Target, a Roadblock/LAMTOR2 domain-containing protein from Nitrosotalea: MQIGLKSLQNFESGSHSPEIFEPVCNMILNLDSNIRFVGVMNNKGKLLTASVKKGVRTFITPQDQEMLLMEIALGVRMRKEHDPQLGPVNFTISYGHKMVSMNFPLDDEILCVSAEKKIDLVAIPFLILQLLEAELHKKEVDDKKNLEQEHV

Starting design, a 75-residue minibinder: MAKVKVKEIELEHASKDDKYYFVEVEDESGNTAIFYFEIDLKNGYFKATMSMNNSSLLGEIQDALRKLIEKIEKE

Structure prediction before any mutation:
Amino acid sequence: MQIGLKSLQNFESGSHSPEIFEPVCNMILNLDSNIRFVGVMNNKGKLLTASVKKGVRTFITPQDQEMLLMEIALGVRMRKEHDPQLGPVNFTISYGHKMVSMNFPLDDEILCVSAEKKIDLVAIPFLILQLLEAELHKKEVDDKKNLEQEHV
Amino acid sequence: MAKVKVKEIELEHASKDDKYYFVEVEDESGNTAIFYFEIDLKNGYFKATMSMNNSSLLGEIQDALRKLIEKIEKE
């Protein structure tokens, strides 16, 4: 019995489509008024989509933003080498001078959130986790239904 | 009657100004969450990394962490 010819995970480059993540970024941006930026990047630090709070100016240049995203992506990749001992990471919070960043490793992507320091650091990361699980699972099911109908 | 227990909070060695907490939360059903805190007391920065291997008991976990974070932020 041969199975799996049509279920291969070798989808084309569309696997990083901004359309998959754009609704989730918008939902997260609206969870709390202290959230300034929500973006999804690939594991090399390239931003795939982003939602920015209206009227909020960026603190840094586009080049500096690109370097910061690459640093986050590198840190996530390096931490994954320790998953056998410590388990996979659900999120990391960095509490800094000007703002808070929260990073959520996904399968091949990283969701990055920037927020004002007065954000609820205990409630919001877990709300984001719950939203990610619900919305990304729902999107995967919908995509598979469309593919199956077209093939069969 | 399930109860959440904080199993331990450890101070990891570094310098006097750097603290590292290892927080485990476990319920009676065996669901767990692990938090690693790295705190820079000199500069008032922290980094927290959370790993859950099989837990959905977010309320009690959040309450335990809220108390720890509030201690850090009062400084």

The site combined an exposed strand edge on the target, running from N90 to Y95, with a neighboring helical surface around V122 and F126. The binder's fourth strand lay along that edge, with F46, A48 and M50 making backbone hydrogen bonds to it, while the binder's helix covered the target's L121, V122 and F126. Below, positions up to 75 are the binder's, and residues from R79 onward are the target's.

Every structure and binding outcome here was computed, and none was measured. Each step was compared with the reference, meaning the best design up to that point.

The first step changed Y to V at position 45 and T to M at position 49, both on the pairing strand. Honestly, the prediction looked like a wash. Y45 had rested against the target's G96 and H97 and hydrogen-bonded to H97; valine lost the bond but stayed against that loop and touched Y95. M49 kept threonine's contact with V89 and replaced its hydrogen bond to T92 with nonpolar contact. Neither bond seemed essential, although opposing effects could have cancelled. The starting design remained the reference.

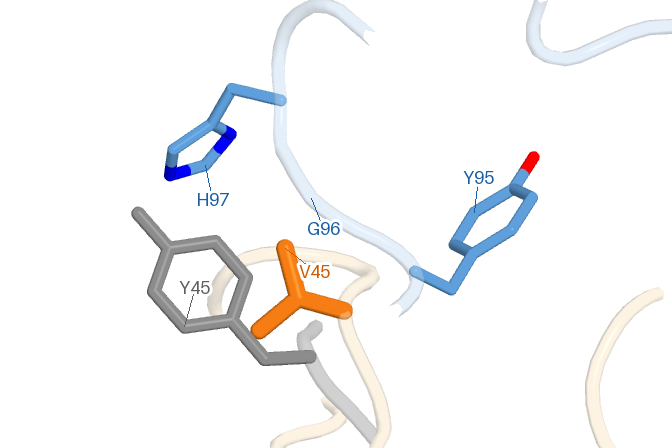
Y to V at position 45 near the target's Y95, G96 and H97, with the old side chain gray, the new one orange and target residues blue. Throughout, dashed lines are the polar contacts of just the one model drawn; the description keeps to bonds found in a majority of the models.

With F to Y at position 46 and R to N at position 66, predicted binding weakened sharply. F46 had paired with the backbone of the target's Y95 and nestled against Y95 and L121, while R66 on the helix lay against V122. The variant could not be placed reliably, so there were no new contacts to read. Adding a hydroxyl among nonpolar neighbors and shortening the helix side chain were both plausible costs, and both edits were dropped.

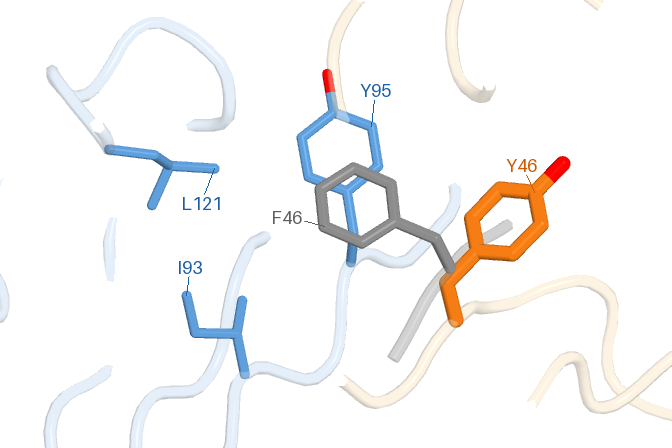
F to Y at position 46, with the target's I93, Y95 and L121.

Carrying Y to E at position 36 and M to I at position 52, the binder was expected to underperform the reference. On the third strand, Y36 had only grazed the target's L86, whereas glutamate formed a salt bridge with R79. I52 kept the backbone bond to N90 and added side-chain contact there. Those apparent gains did not explain the loss, and the pair was discarded.

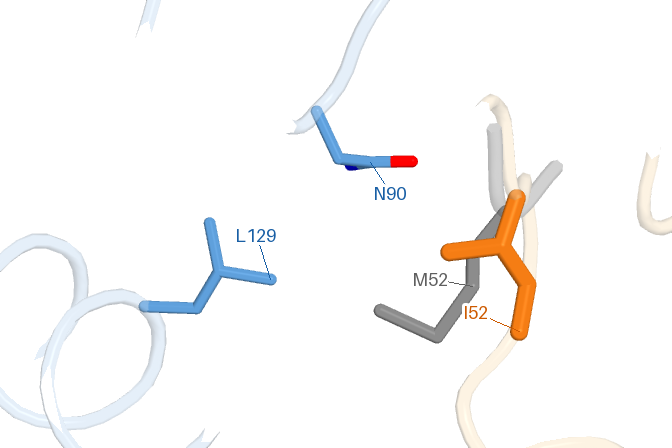
M to I at position 52, with the target's N90 and L129.

Next came M to Q at position 50 and Q to F at position 62, and the predicted direction was steeply downward. M50 had bonded to the backbone of N90 and F91, with its side chain against those residues and F126. Q62 had touched V122 and F126 and hydrogen-bonded to the V122 backbone. No trustworthy pose emerged. A polar amide may have suited the aromatic surroundings of position 50 poorly, and phenylalanine could not supply glutamine's hydrogen bond, but the blame could not be divided.

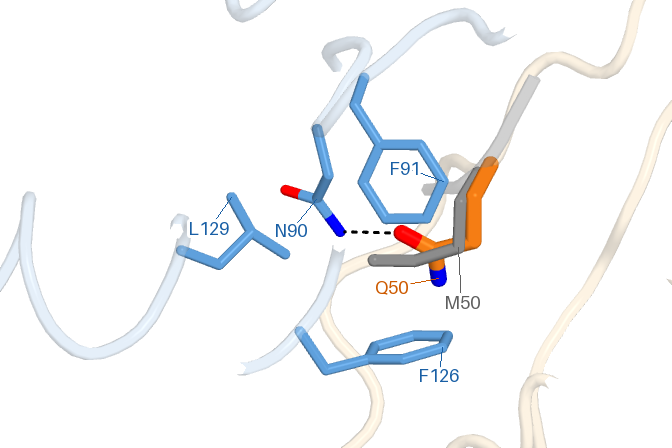
M to Q at position 50, with the target's N90, F91, F126 and L129.

For T to R at position 49, tried alone, the computed result was a loss relative to the reference. Threonine had touched V89 and hydrogen-bonded to T92; with arginine, the binder's placement became uncertain. Since methionine had been tolerated here in the first pair, length alone seemed an unlikely cause. Positive charge near the target's R79 was a more plausible one. Threonine stayed.

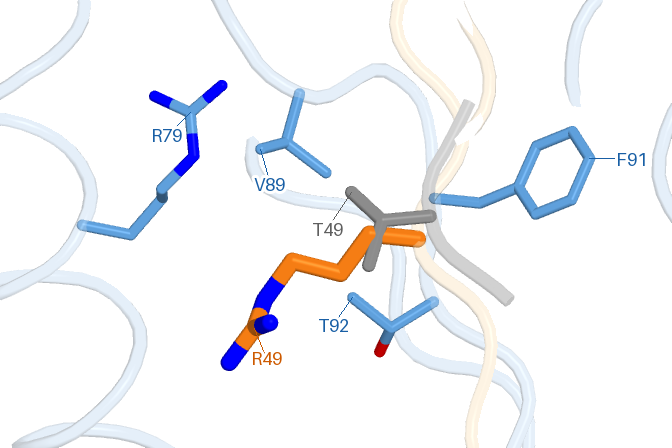
T to R at position 49, with the target's R79, V89, F91 and T92.

The mutant with R to Y at position 66 and I to V at position 69 honestly looked like a setback in the prediction. On the helix, tyrosine still met V122 as arginine had, but the shorter valine lost isoleucine's steady contact with L121. The binder's N43 gained a backbone bond to H97, evidently without compensating. Reduced cover over L121 was a reasonable suspect, though arginine's removal could also have mattered. Neither edit was kept.

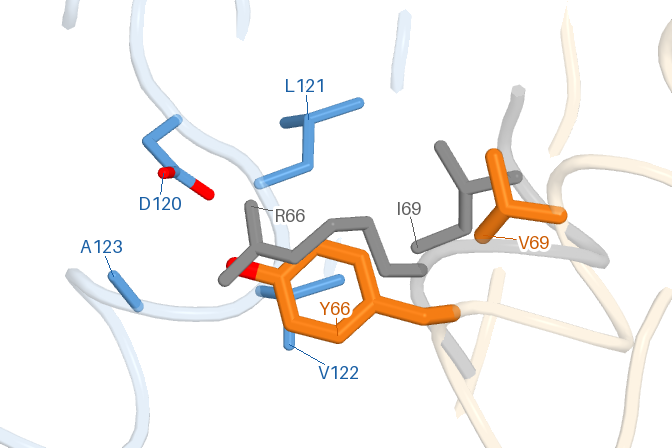
R to Y at position 66 and I to V at position 69, with the target's D120, L121, V122 and A123.

With A to V at position 48, predicted binding improved. Alanine, in the middle of the pairing strand, had met the target's I93 only through backbone hydrogen bonding. Valine preserved that pairing and also pressed against I93. Its branched side chain favors strands, and it probably filled space that alanine had left open. Elsewhere, the binder's Y45 gained contact with S94, while F46 lost L121 and Q62 lost its bond to V122. This design became the reference, with V48 carried forward.

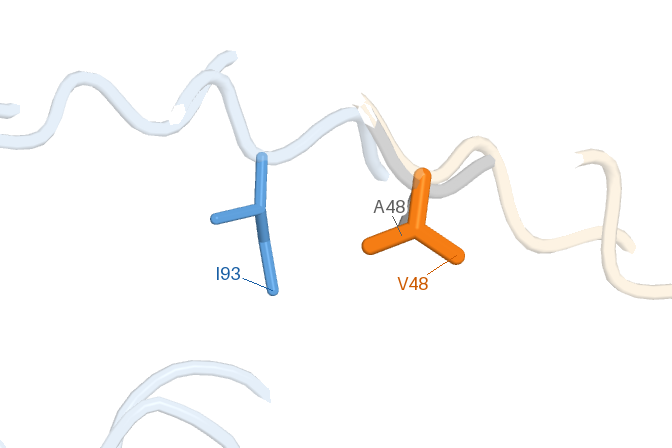
A to V at position 48, with the target's I93.

With M to R at position 52 included, the binder was predicted to track the reference closely. At this end of the strand, arginine retained methionine's backbone bond and contact with N90, reached L129 and formed a salt bridge with E133. Exposed salt bridges often return little, because both partners give up water and freedom of movement, which may explain the tie. Methionine was retained.

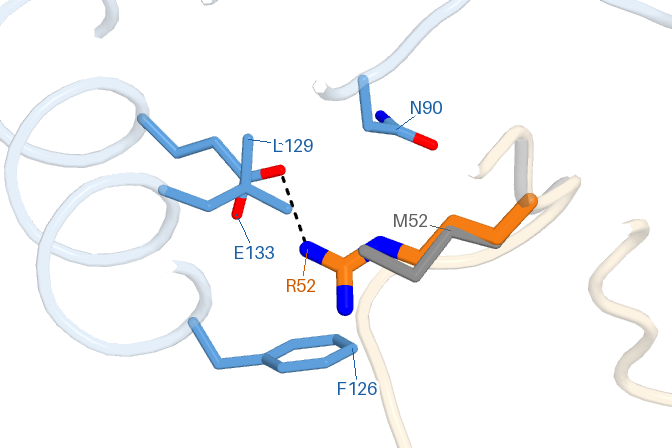
M to R at position 52, with the target's N90, F126, L129 and E133.

For N to H at position 43 plus L to M at position 65, the modelled direction was flat. The loop histidine lost asparagine's backbone bond to H97. On the helix, methionine kept leucine's contacts with V122 and F126 and extended to F91, but V48 lost its side-chain contact with I93. This looked like a reshuffling of the packing without net benefit, and the reference stood.

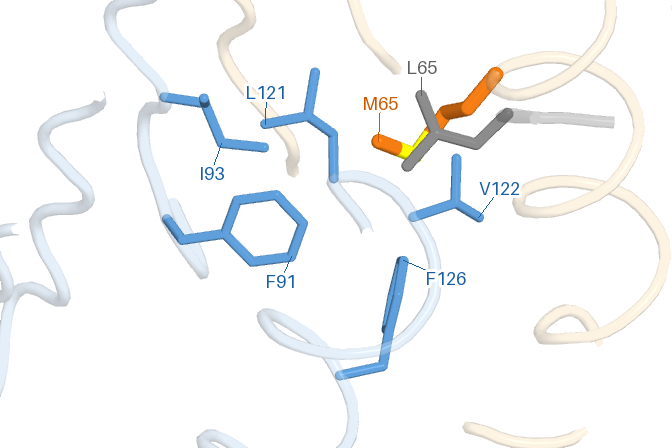
L to M at position 65, with the target's F91, I93, L121, V122 and F126.

F to Y at position 46 was then examined alone, and it gave a predicted loss against the reference. Tyrosine kept the backbone pairing and ring contact with Y95, and even touched L121. However, the binder's Y45 lost S94 and G96, and a salt bridge that R66 made with D120 in the reference disappeared. The hydroxyl may have been awkward to accommodate and shifted its neighbors. Phenylalanine stayed.

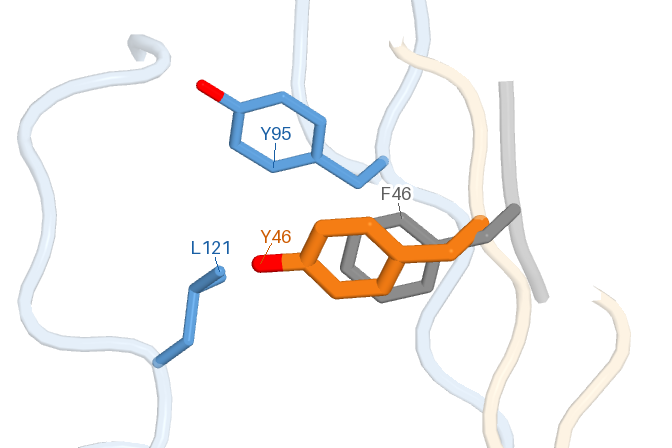
F to Y at position 46, with the target's Y95 and L121.

The mutant with S to K at position 51 looked, honestly, far weaker in the model. Serine, on the pairing strand, had hydrogen-bonded to R79 and the backbone of P88. Lysine lost both bonds and instead stretched along the loop from L86 to V89, bonding to the G87 backbone. It touched more of the target, but probably paid for replacing a small, well-matched hydroxyl with a positive charge near R79. The edit was rejected.

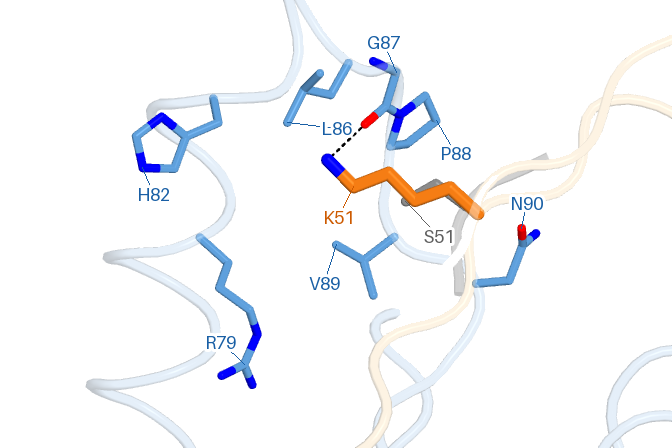
S to K at position 51, with the target's R79, H82 and the loop from L86 to N90.

With G to N at position 44, computed binding held steady. This residue began the pairing strand, and both glycine and asparagine only brushed the target's Y95. The amide apparently had little to engage, so the reference was unchanged.

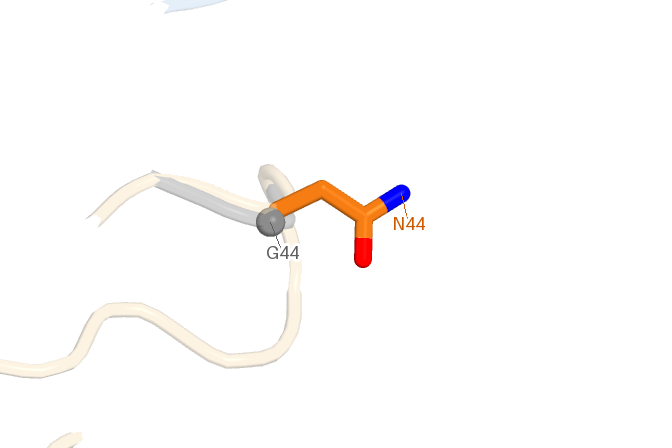
G to N at position 44, with no target residue close enough to be drawn.

Given I to L at position 34 and L to F at position 58, the binder was expected to outbind the reference. On the third strand, leucine settled against L86, which isoleucine had hardly reached. On the helix, L58 had no consistent target contact in the reference, whereas phenylalanine met F126, L129 and Q130. Both edits plausibly buried more nonpolar surface at the margins of the site, though their shares could not be separated. Both went into the new reference.

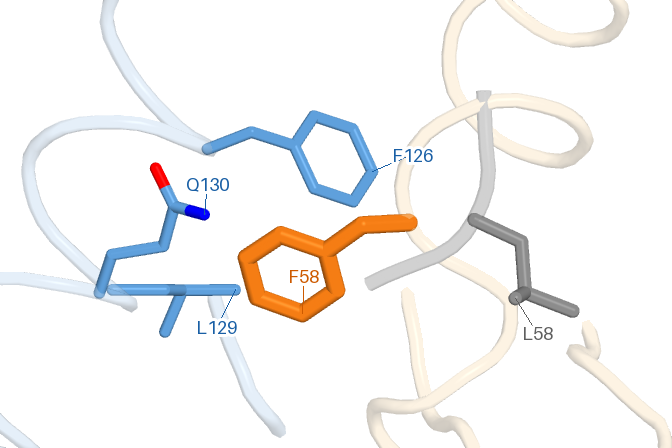
L to F at position 58, with the target's F126, L129 and Q130.

The next edit was L to W at position 65, and predicted binding went down. Leucine had sat against F91 and V122. Tryptophan added I93, F126 and a hydrogen bond to the L121 backbone, but the binder's V48 lost side-chain contact with I93, Q62 lost V122 and F22 lost L86. Given that methionine had been tolerated in a pair, the bulky, rigid ring probably crowded its neighbors. Leucine was kept.

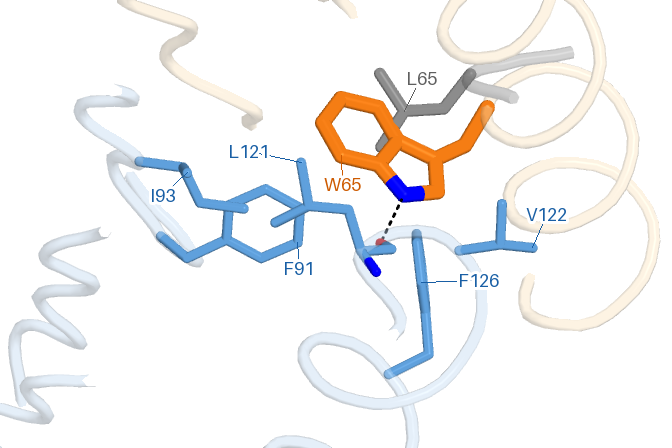
L to W at position 65, with the target's F91, I93, L121, V122 and F126.

When G to D at position 44 was examined with M to I at position 50, the result was a large predicted loss. Aspartate remained peripheral, skimming Y95, G96 and H97. Isoleucine preserved the backbone pairing and touched F91, but lacked methionine's side-chain contacts with N90 and F126. The R66 salt bridge also disappeared. The neutral result for asparagine at 44 pointed toward lost reach at 50, although aspartate's charge was never tested alone. Both edits were dropped.

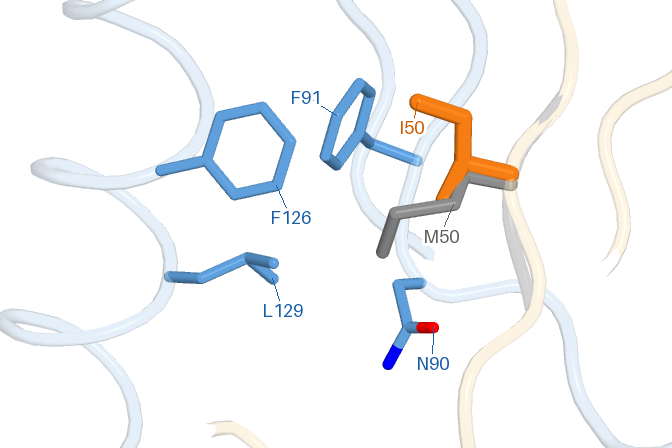
M to I at position 50, with the target's N90, F91, F126 and L129.

The mutant with V to D at position 48 and F to Y at position 58 honestly looked like a major setback in the prediction. Valine had lain against I93, and phenylalanine against F126, L129 and Q130; the variant had no dependable pose. Burying a carboxylate against I93 would be costly, and aspartate favors strands poorly, making it the likelier culprit. The tyrosine's effect remained unknown, and the reference stood.

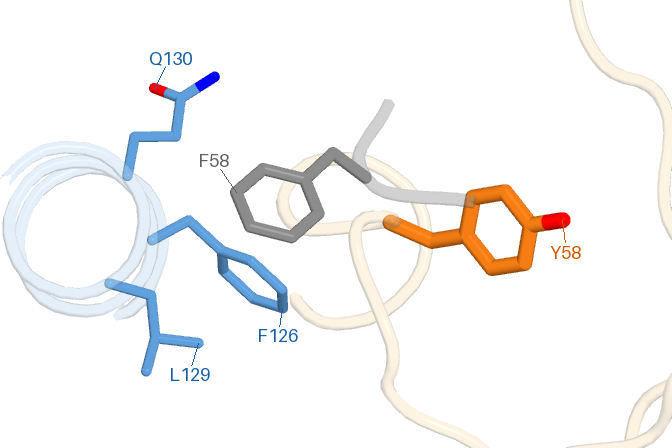
F to Y at position 58, laid onto the earlier design's pose, with the target's F126, L129 and Q130.

With F to Y at position 46, now on the reference containing L34 and F58, predicted binding fell sharply. Tyrosine again kept the pairing and contact with Y95, while the binder's V48 lost side-chain contact with I93 and F22 lost L86. Those changes hardly accounted for so large a drop, but the repeated loss suggested that this position tolerated a hydroxyl poorly. Phenylalanine stayed again.

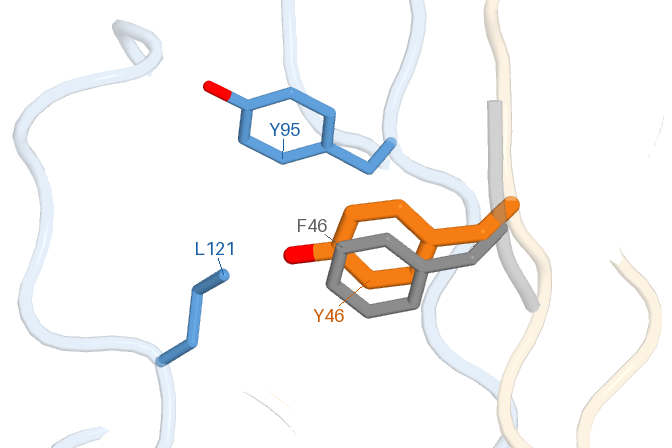
F to Y at position 46, with the target's Y95 and L121.

With Y to T at position 45 and E to K at position 73 included, the binder was predicted to beat the reference. Tyrosine had touched S94, Y95 and G96, whereas the smaller, strand-friendly threonine met G96 and H97. Near the helix's end, glutamate had only skimmed L121, while lysine lay against Y95. Lysine's long hydrocarbon stem suits an aromatic neighbor, but neither edit was isolated, so the credit stayed with the pair. Both were carried forward.

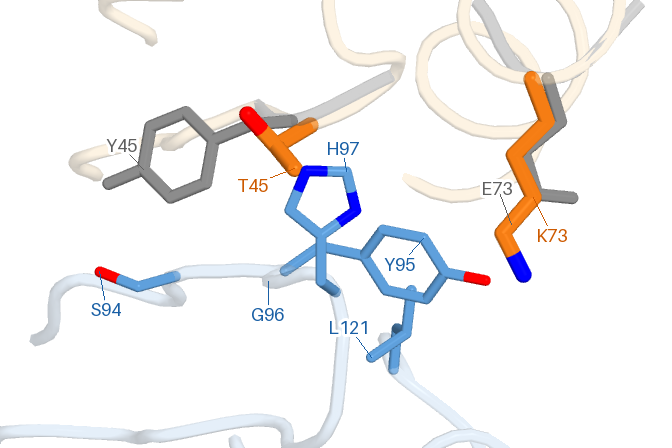
Y to T at position 45 and E to K at position 73, with the target's S94, Y95, G96, H97 and L121.

For I to L at position 61, the computed direction was downward. Isoleucine on the helix had made only glancing contact with F126, and leucine made firmer contact, so the interface did not explain the loss. The different branching may have disturbed the binder's own packing. Isoleucine was retained.

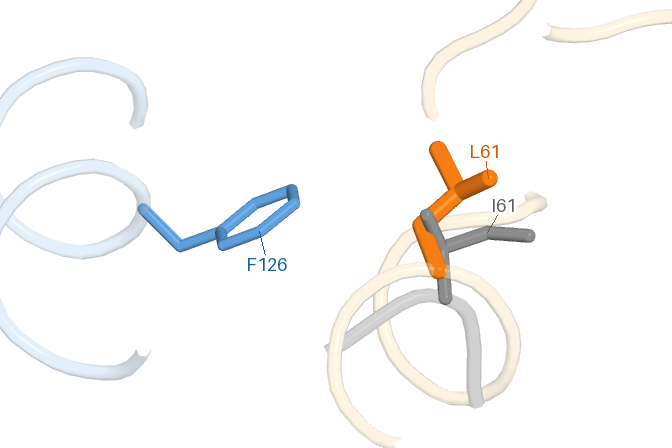
I to L at position 61, with the target's F126.

The best design overall therefore carried I to L at position 34, Y to T at 45, A to V at 48, L to F at 58 and E to K at 73. It was predicted to bind far better than the start, with a confidently modelled interface.

Final design: MAKVKVKEIELEHASKDDKYYFVEVEDESGNTALFYFEIDLKNGTFKVTMSMNNSSLFGEIQDALRKLIEKIKKE

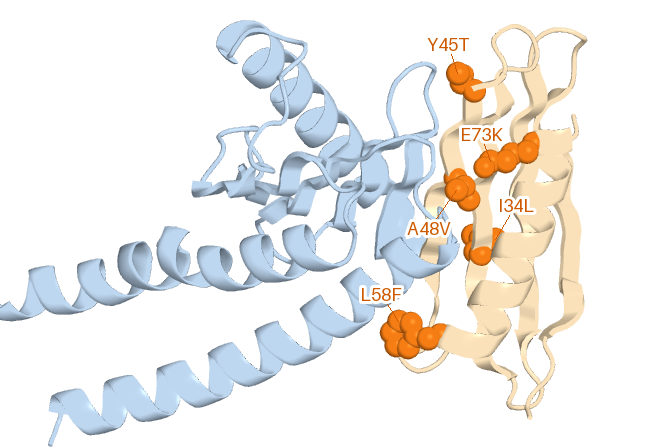
The whole final complex, with the target pale blue, the binder pale orange and side chains that differ from the start as orange spheres.

For this target, the predictions favored a binder strand paired along N90 to Y95, with well-fitted nonpolar side chains: phenylalanine at 46 against Y95, valine at 48 against I93, and probably a long, flexible methionine at 50 reaching F91 and F126. They favored small hydroxyl residues at 49 and especially 51, bonding to T92, R79 and the P88 backbone. On the helix, the favored design covered the target's nonpolar patch with F58, Q62, L65 and I69, kept I61, and placed R66 by D120. At the margins it had L34 against L86, T45 by G96 and H97, and K73 against Y95, each supported only as part of a pair.

The predictions argued against tyrosine at 46, long positive side chains at 49 or 51, tryptophan at 65 and leucine at 61. Less directly, they argued against polar or charged residues at 48 and 50. Extra contacts or salt bridges were not enough by themselves: the predictions favored filling open nonpolar space while preserving the strand pairing and the packing around it.